# Mutating a nanobody against a halobacterial output domain

The target came from a halobacterial output domain-containing protein of Natronococcus: MGSEQVIQDVQSYETPTTSVVRAVAELEETDITELEPLYEAIDTNALNVLLDAPGTQIEVTFEYGEYLITVTNGGELTVEECEFTRNPGENPRR

The starting binder was a nanobody of 113 residues: QVQLQESGGGLVQPGGSLRLSCAASGTSYSFDLMGWYRQAPGKERELVASIDGRGSTLYAESVEGRFTISRDNVKNTLYLQMNSLKPEDTAMYYCRDLITQSWGQGTQVTVSS

Predicted starting complex, target first:
Amino acid sequence: MGSEQVIQDVQSYETPTTSVVRAVAELEETDITELEPLYEAIDTNALNVLLDAPGTQIEVTFEYGEYLITVTNGGELTVEECEFTRNPGENPRR
Amino acid sequence: QVQLQESGGGLVQPGGSLRLSCAASGTSYSFDLMGWYRQAPGKERELVASIDGRGSTLYAESVEGRFTISRDNVKNTLYLQMNSLKPEDTAMYYCRDLITQSWGQGTQVTVSS
């Protein structure tokens, strides 16, 4: 079972890209700069532009390291561990 | 690739002020979450301040109230206004794009009487 974090109204003062890296860094208990570079998982400029769009509901889901990230233009951010990348018996390490 | 070039460092007396600049350029350049880091001799590099594309800022406790990070999105330039400088602020200061993890070359700030 993965971890979840829901952030509403985050877009009012920071970019979606900032919200994602801060949320993952908090879960990893590390600095943003110790993470796998987010731009290698998704085009960060494209993410910011898409989620700034008015008028329609947009949800973007992508893998980032060991996490599955879901972010919406309504300000919702969910971070889940990617459980289906590992069988429980193969990798007890974390 | 983003390219970062710092300027504005120098020698200043305690209580003085300096303003650092960082020009950002490149073909894959985002100019989103940006930061200033510093490294004093014999110490590890530490985050001083960060700012993102919407102007959201974060400061290290040691500089809060004295330093101000800002950006000019037309010139793609990041700034650090440093006021009330102390000897412990002496360090090499680096601009960094925190998304691409690119570093600038650094600019030396020396606070000494």

The site on the target comprised a loop from Gln11 to Thr15, the helix after it, a stretch from Asp31 to Tyr39, and helical residues including Thr44 and Asn48. Numbering runs sequentially along each chain and follows no antibody scheme. Every structure and outcome here was a computed prediction, and none was measured in a laboratory. Each step mutated the best design so far, called the parent.

## Step 1: D32F and S56D

The binder's Asp32, in CDR1, hydrogen-bonded to target Thr15 and Asn48, while its Ser56, in CDR2, lay against target Tyr13 and Glu14. Introduced together, D32F and S56D severely compromised the predicted affinity and were discarded.

No reliable complex emerged. Phenylalanine cannot make the aspartate's hydrogen bonds, and the new aspartate may have repelled target Glu14, but the two effects could not be separated.

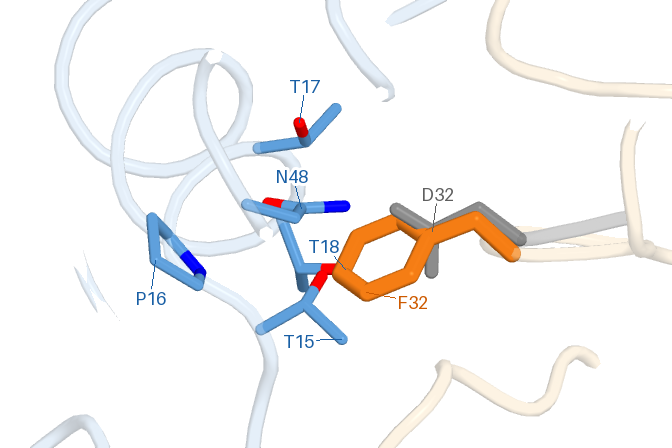
D32F overlaid on the parent's pose near target Thr15, Thr17 and Asn48, with the old side chain gray, the new one orange and target residues blue. Only one of the repeated predictions is pictured each time, with dashes for its possible hydrogen bonds; a bond that most other predictions lack is treated as absent in the text.

## Step 2: I99L

The binder's Ile99, in CDR3, rested on target Thr17 and Val21. After I99L, the predicted affinity was higher, and the variant became the parent.

Leucine kept both contacts and reached target Leu38 and Thr44, while its backbone hydrogen-bonded to that of Leu38 and Tyr39. Branching one carbon farther from the backbone probably suited this largely nonpolar pocket. Elsewhere, binder Leu33, Tyr37 and Leu98 gained contacts with target Thr18, Thr33 and Ile32, respectively, although binder Arg96 lost a hydrogen bond to Thr33.

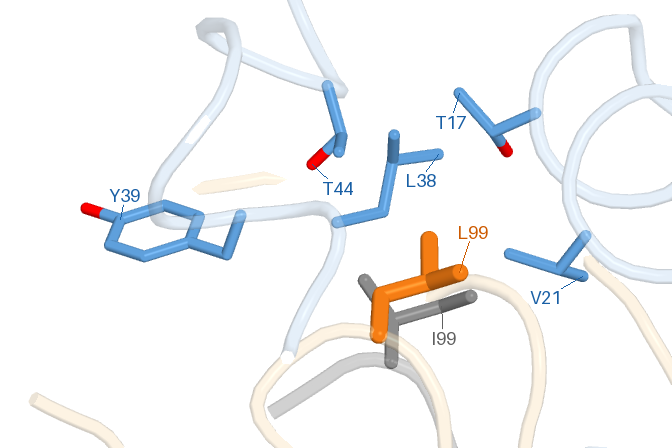
I99L among target Thr17, Val21, Leu38, Tyr39 and Thr44.

## Step 3: L33E and S56Q

The binder's Leu33, in CDR1, touched target Thr18, and its Ser56 still adjoined target Tyr13 and Glu14. In the model, the L33E/S56Q variant looked like a far worse binder than the parent and was dropped.

Its placement on the target was uncertain. Burying a charge in place of leucine may have been costly, though the longer glutamine could also have interfered.

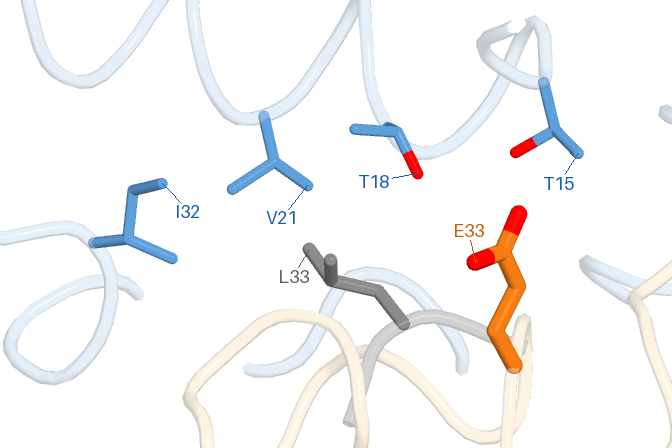
L33E near target Thr15, Thr18, Val21 and Ile32.

## Step 4: D52F

The binder's Asp52, in CDR2, hydrogen-bonded to target Thr18 and the backbone of Thr15, while lying close to the like charge of Glu14. For the binder carrying D52F, the computed association was strongly disfavored, so the parent stayed.

The model found no convincing arrangement. Any relief from repulsion was apparently outweighed by the added bulk or the loss of hydrogen bond acceptors.

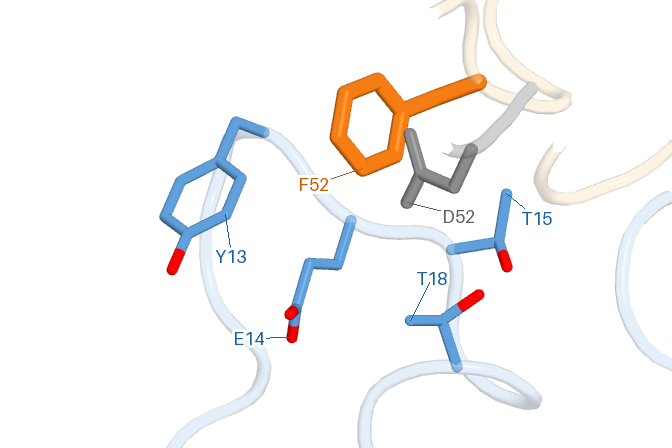
D52F beside target Glu14, Thr15 and Thr18.

## Step 5: S30D and D52E

The binder's Ser30, in CDR1, touched target Asn45, and its Asp52 bridged target Thr15 and Thr18. Introducing S30D and D52E gave a greatly weakened predicted affinity, and neither was kept.

The variant could not be docked with confidence. Glutamate preserves the charge but is one methylene longer, which may have misplaced its carboxylate. The extra negative charge at position 30 could equally have hurt against this acidic target.

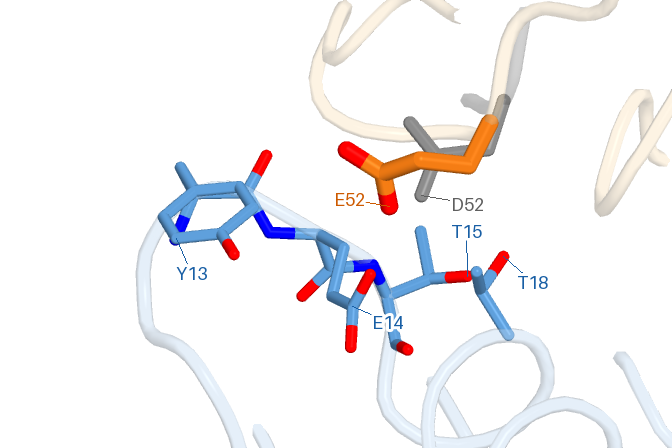
D52E overlaid on the parent's pose near target Glu14, Thr15 and Thr18.

## Step 6: T100R

The binder's Thr100, in CDR3, leaned on target Tyr39. After T100R, the modelled affinity was higher, and the mutation was carried forward.

Arginine touched the same tyrosine, and binder Ser30 lost its contact with target Asn45, so the contacts did not explain the gain. A long, positive side chain may have suited both the aromatic ring and the target's overall negative charge.

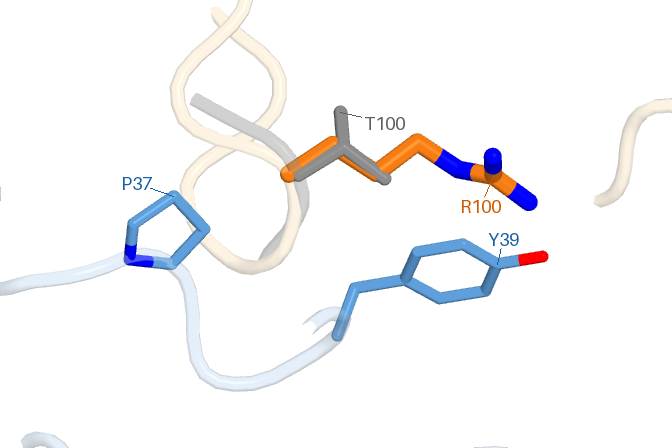
T100R next to target Pro37 and Tyr39.

## Step 7: L99H and R100Y

The binder's Leu99 contacted target Thr17, Val21, Leu38 and Thr44, and its Arg100 lay along target Tyr39. The L99H/R100Y variant was predicted to be a worse binder than the parent, which was retained.

Histidine kept the backbone hydrogen bonds and added a bond to target Thr17, but no longer packed against Leu38. The new tyrosine still met target Tyr39. Poorer filling of the pocket, loss of the positive charge, or both could have been responsible.

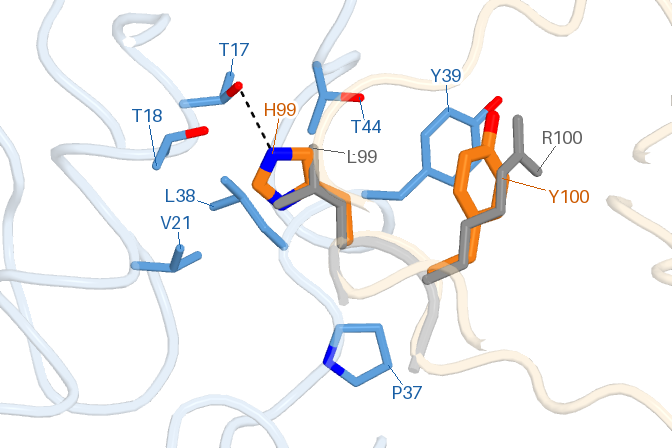
L99H and R100Y with target Thr17, Val21, Leu38, Tyr39 and Thr44.

## Step 8: L98Y

The binder's Leu98, in CDR3, sat against target Ile32 and Thr33. With L98Y, the predicted association was heavily disfavored relative to the parent, and the mutation was rejected.

No dependable binding mode remained. The rigid aromatic ring was probably too large for the space that leucine occupied.

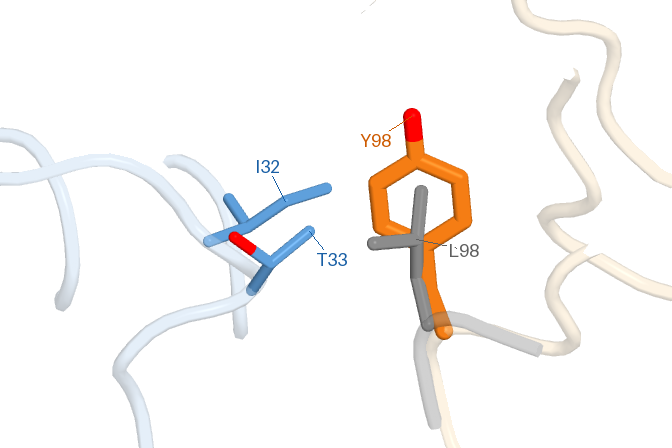
L98Y facing target Ile32 and Thr33.

## Step 9: D52H

The binder's Asp52, still hydrogen-bonded to target Thr15 and Thr18, was next exchanged for histidine. Introduced into the parent, D52H sharply reduced the expected affinity and was set aside.

The model could not settle on a complex. Although histidine can form hydrogen bonds, its ring presumably could not reproduce the geometry of a compact carboxylate.

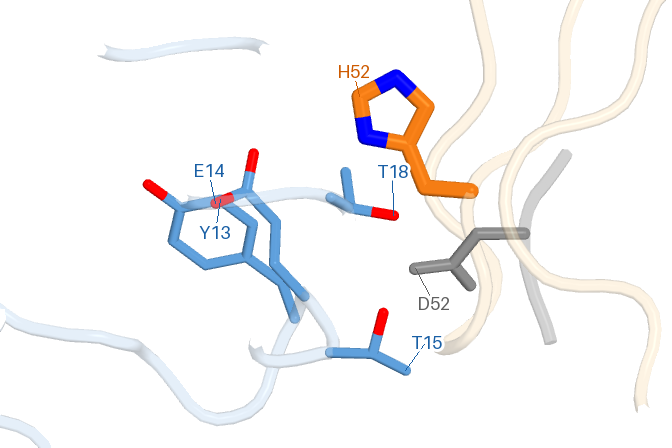
D52H near target Tyr13, Glu14, Thr15 and Thr18.

## Step 10: R54T

The binder's Arg54, in CDR2, stretched along target Tyr13 to Thr15, hydrogen-bonded to the backbone of Ser12 and Glu14, and formed a salt bridge with the target's own Asp52. After R54T, the predicted affinity was much lower, so arginine was kept.

Threonine still touched the loop, and both it and binder Ser56 bonded to the backbone of target Tyr13. The salt bridge and the original hydrogen bonds were gone, however, suggesting that arginine's reach and charge mattered.

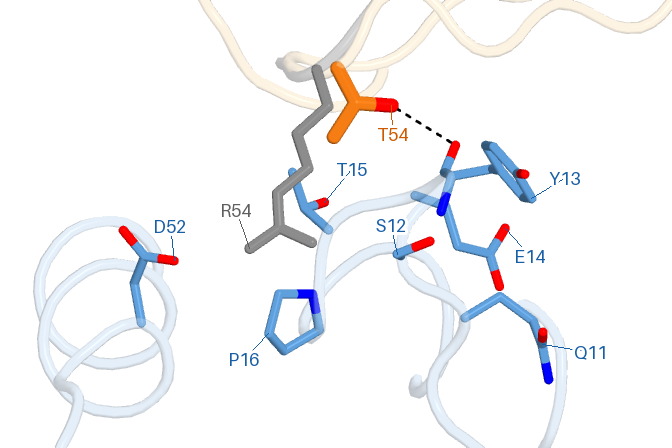
R54T with the target's Gln11 to Pro16 segment and target Asp52.

## Step 11: D32S

In this parent, the binder's Asp32 hydrogen-bonded to target Thr15, Thr17 and Asn48. The D32S variant looked like a much poorer binder in the prediction and was not retained.

Its position on the target was unresolved. A short hydroxyl side chain probably could not serve three partners as the carboxylate had. Losing this network may likewise have contributed in step 1.

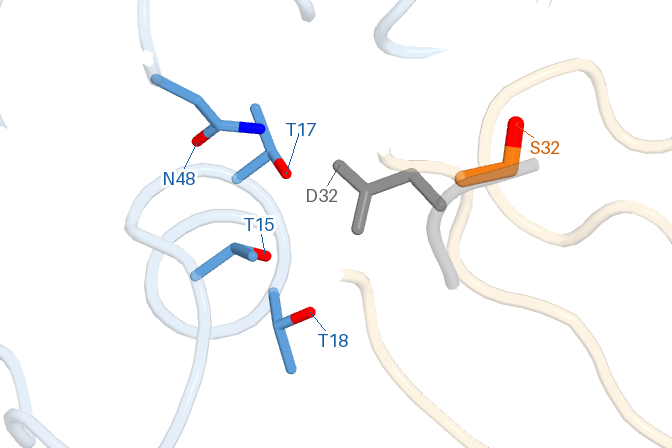
D32S overlaid on the parent's pose near target Thr15, Thr17 and Asn48.

## Step 12: Q101F

The binder's Gln101, in CDR3, hydrogen-bonded to the backbone of target Ile32 and Leu35 and touched Thr33 and Pro37. For the binder carrying Q101F, the modelled association was disfavored, and the parent stood.

Phenylalanine retained only the Pro37 contact. Binder Tyr37, in the framework, gained a hydrogen bond to target Asp31, but binder Arg96 lost one to the backbone of target Thr33, and binder Leu98 left target Ile32. The ring may have displaced its neighbors.

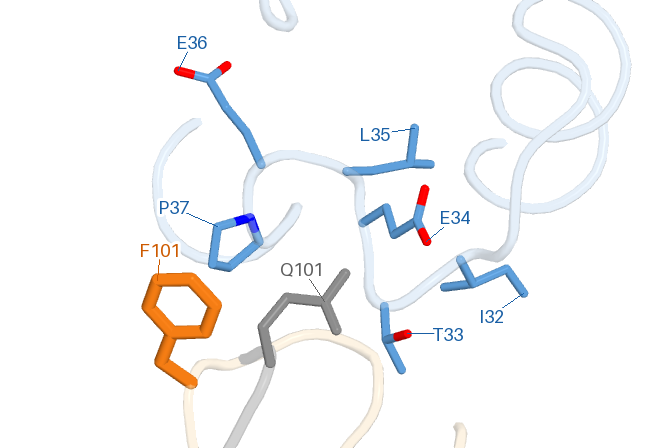
Q101F along target Ile32 to Pro37.

## Step 13: Y29F and Q101G

The binder's Tyr29, in CDR1, had no consistent target contact, whereas its Gln101 bonded to the backbone of target Ile32 and Leu35. Introduced together, Y29F and Q101G improved the predicted affinity and defined a new parent.

Phe29 made no lasting contact either, and Gly101 only grazed target Pro37, so the contacts offered no explanation. Glycine may have eased crowding or let CDR3 bend more favorably, but neither mutation was tested alone.

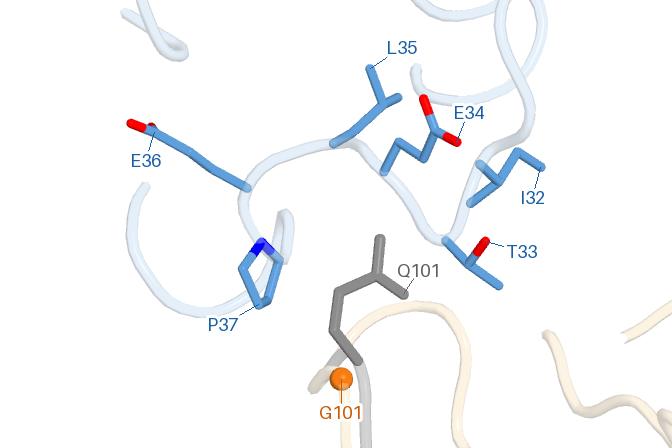
Q101G beside target Ile32, Thr33, Leu35 and Pro37.

## Step 14: L58D

The binder's Leu58, in CDR2, made no persistent contact with the target. After L58D, the computed affinity was about the same, and the parent was left unchanged.

Aspartate formed a salt bridge with target Arg22. At the edge of an interface, such a pair competes with water, which may explain why it brought no clear benefit.

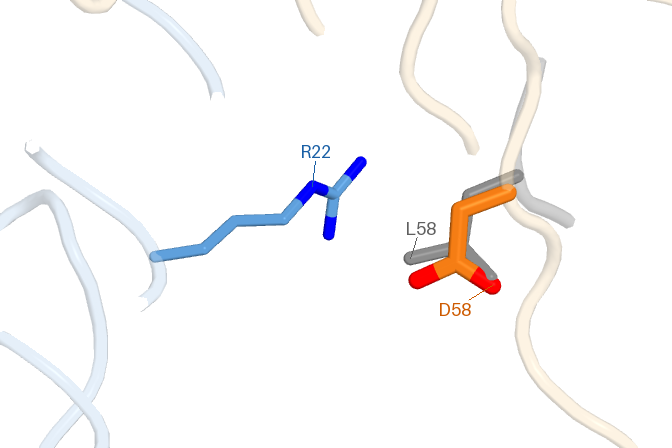
L58D and target Arg22.

## Step 15: D52E and S56E

The binder's Asp52 hydrogen-bonded to target Thr15 and Thr18, and both it and binder Ser56 bordered target Glu14. The D52E/S56E variant was modelled as a far worse binder than the parent and was discarded.

Glu52 touched only target Glu14 and made neither hydrogen bond, Glu56 touched only target Tyr13, and binder Leu99 lost target Leu38. This fitted the idea that glutamate was too long at position 52, although added negative charge near Glu14 may have shared the blame.

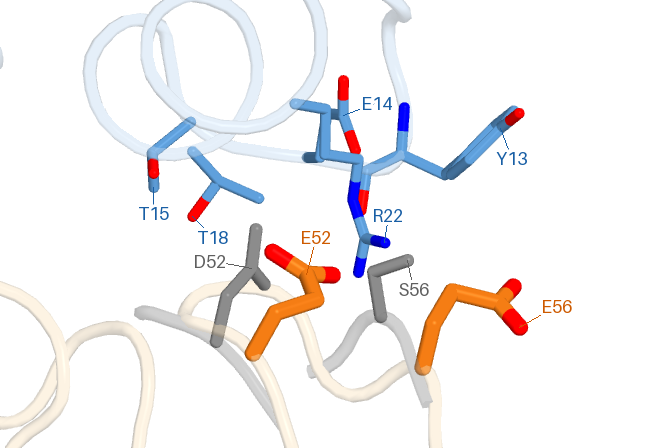
D52E and S56E near target Tyr13, Glu14, Thr15 and Thr18.

## Step 16: G101Y

The binder's Gly101 made only glancing contact with target Pro37. With G101Y, the predicted association was strongly disfavored, and glycine stayed.

Tyrosine packed against Pro37 and binder Tyr37 touched target Asp31, but binder Leu99 lost target Thr17. As in step 12, an aromatic ring here seemed to disturb the rest of CDR3.

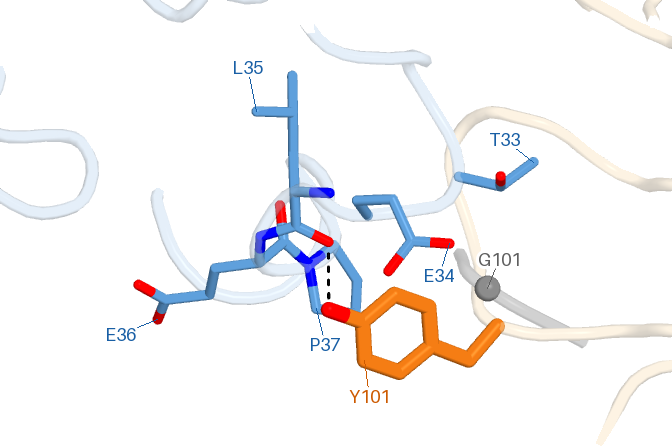
G101Y beside target Thr33 to Pro37.

## Step 17: L33K and L98F

The binder's Leu33 and Leu98 rested on target Thr18 and Ile32, respectively. Introducing L33K and L98F greatly compromised the expected affinity, and both were dropped.

No trustworthy complex was obtained. A charge at position 33, as in step 3, or a ring at position 98, as in step 8, could have been responsible.

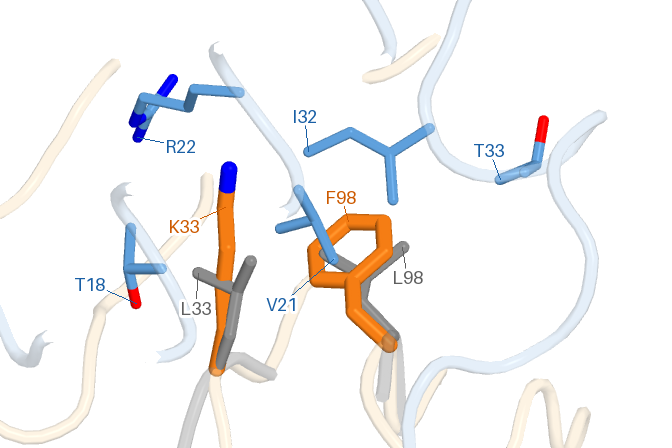
L33K and L98F overlaid on the parent's pose near target Thr18, Val21, Ile32 and Thr33.

## The resulting design

The best design came from step 13 and carried Y29F, I99L, T100R and Q101G: QVQLQESGGGLVQPGGSLRLSCAASGTSFSFDLMGWYRQAPGKERELVASIDGRGSTLYAESVEGRFTISRDNVKNTLYLQMNSLKPEDTAMYYCRDLLRGSWGQGTQVTVSS

It was predicted to bind far better than the starting nanobody, with moderate confidence in the modelled interface.

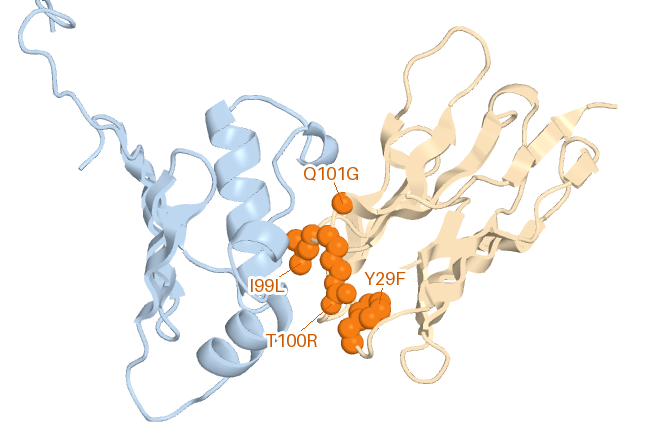
The whole final complex, with the target pale blue, the binder pale orange and the side chains that differ from the start as orange spheres.

## What this target wants from a binder

The predictions favored a precise polar grip around target Ser12 to Thr18. Binder Asp32 and Asp52 supplied short carboxylates for the threonine-rich start of the helix, and binder Arg54 reached both the loop backbone and target Asp52. Every variant that altered one of these three fared far worse.

In CDR3, the predictions favored leucine at position 99, filling the pocket of target Thr17, Val21, Leu38 and Thr44 while pairing with the target's backbone. Leucine at 98 suited target Ile32, and arginine at 100 suited target Tyr39. Glycine at 101 belonged to the best design, though its gain came jointly with Y29F.

The models argued against aromatic rings at binder positions 52, 98 and 101. Charges in place of binder Leu33 and acidic or longer side chains at position 56 also looked unfavorable, but were seen only in double mutants. A peripheral salt bridge to target Arg22 offered no clear predicted advantage.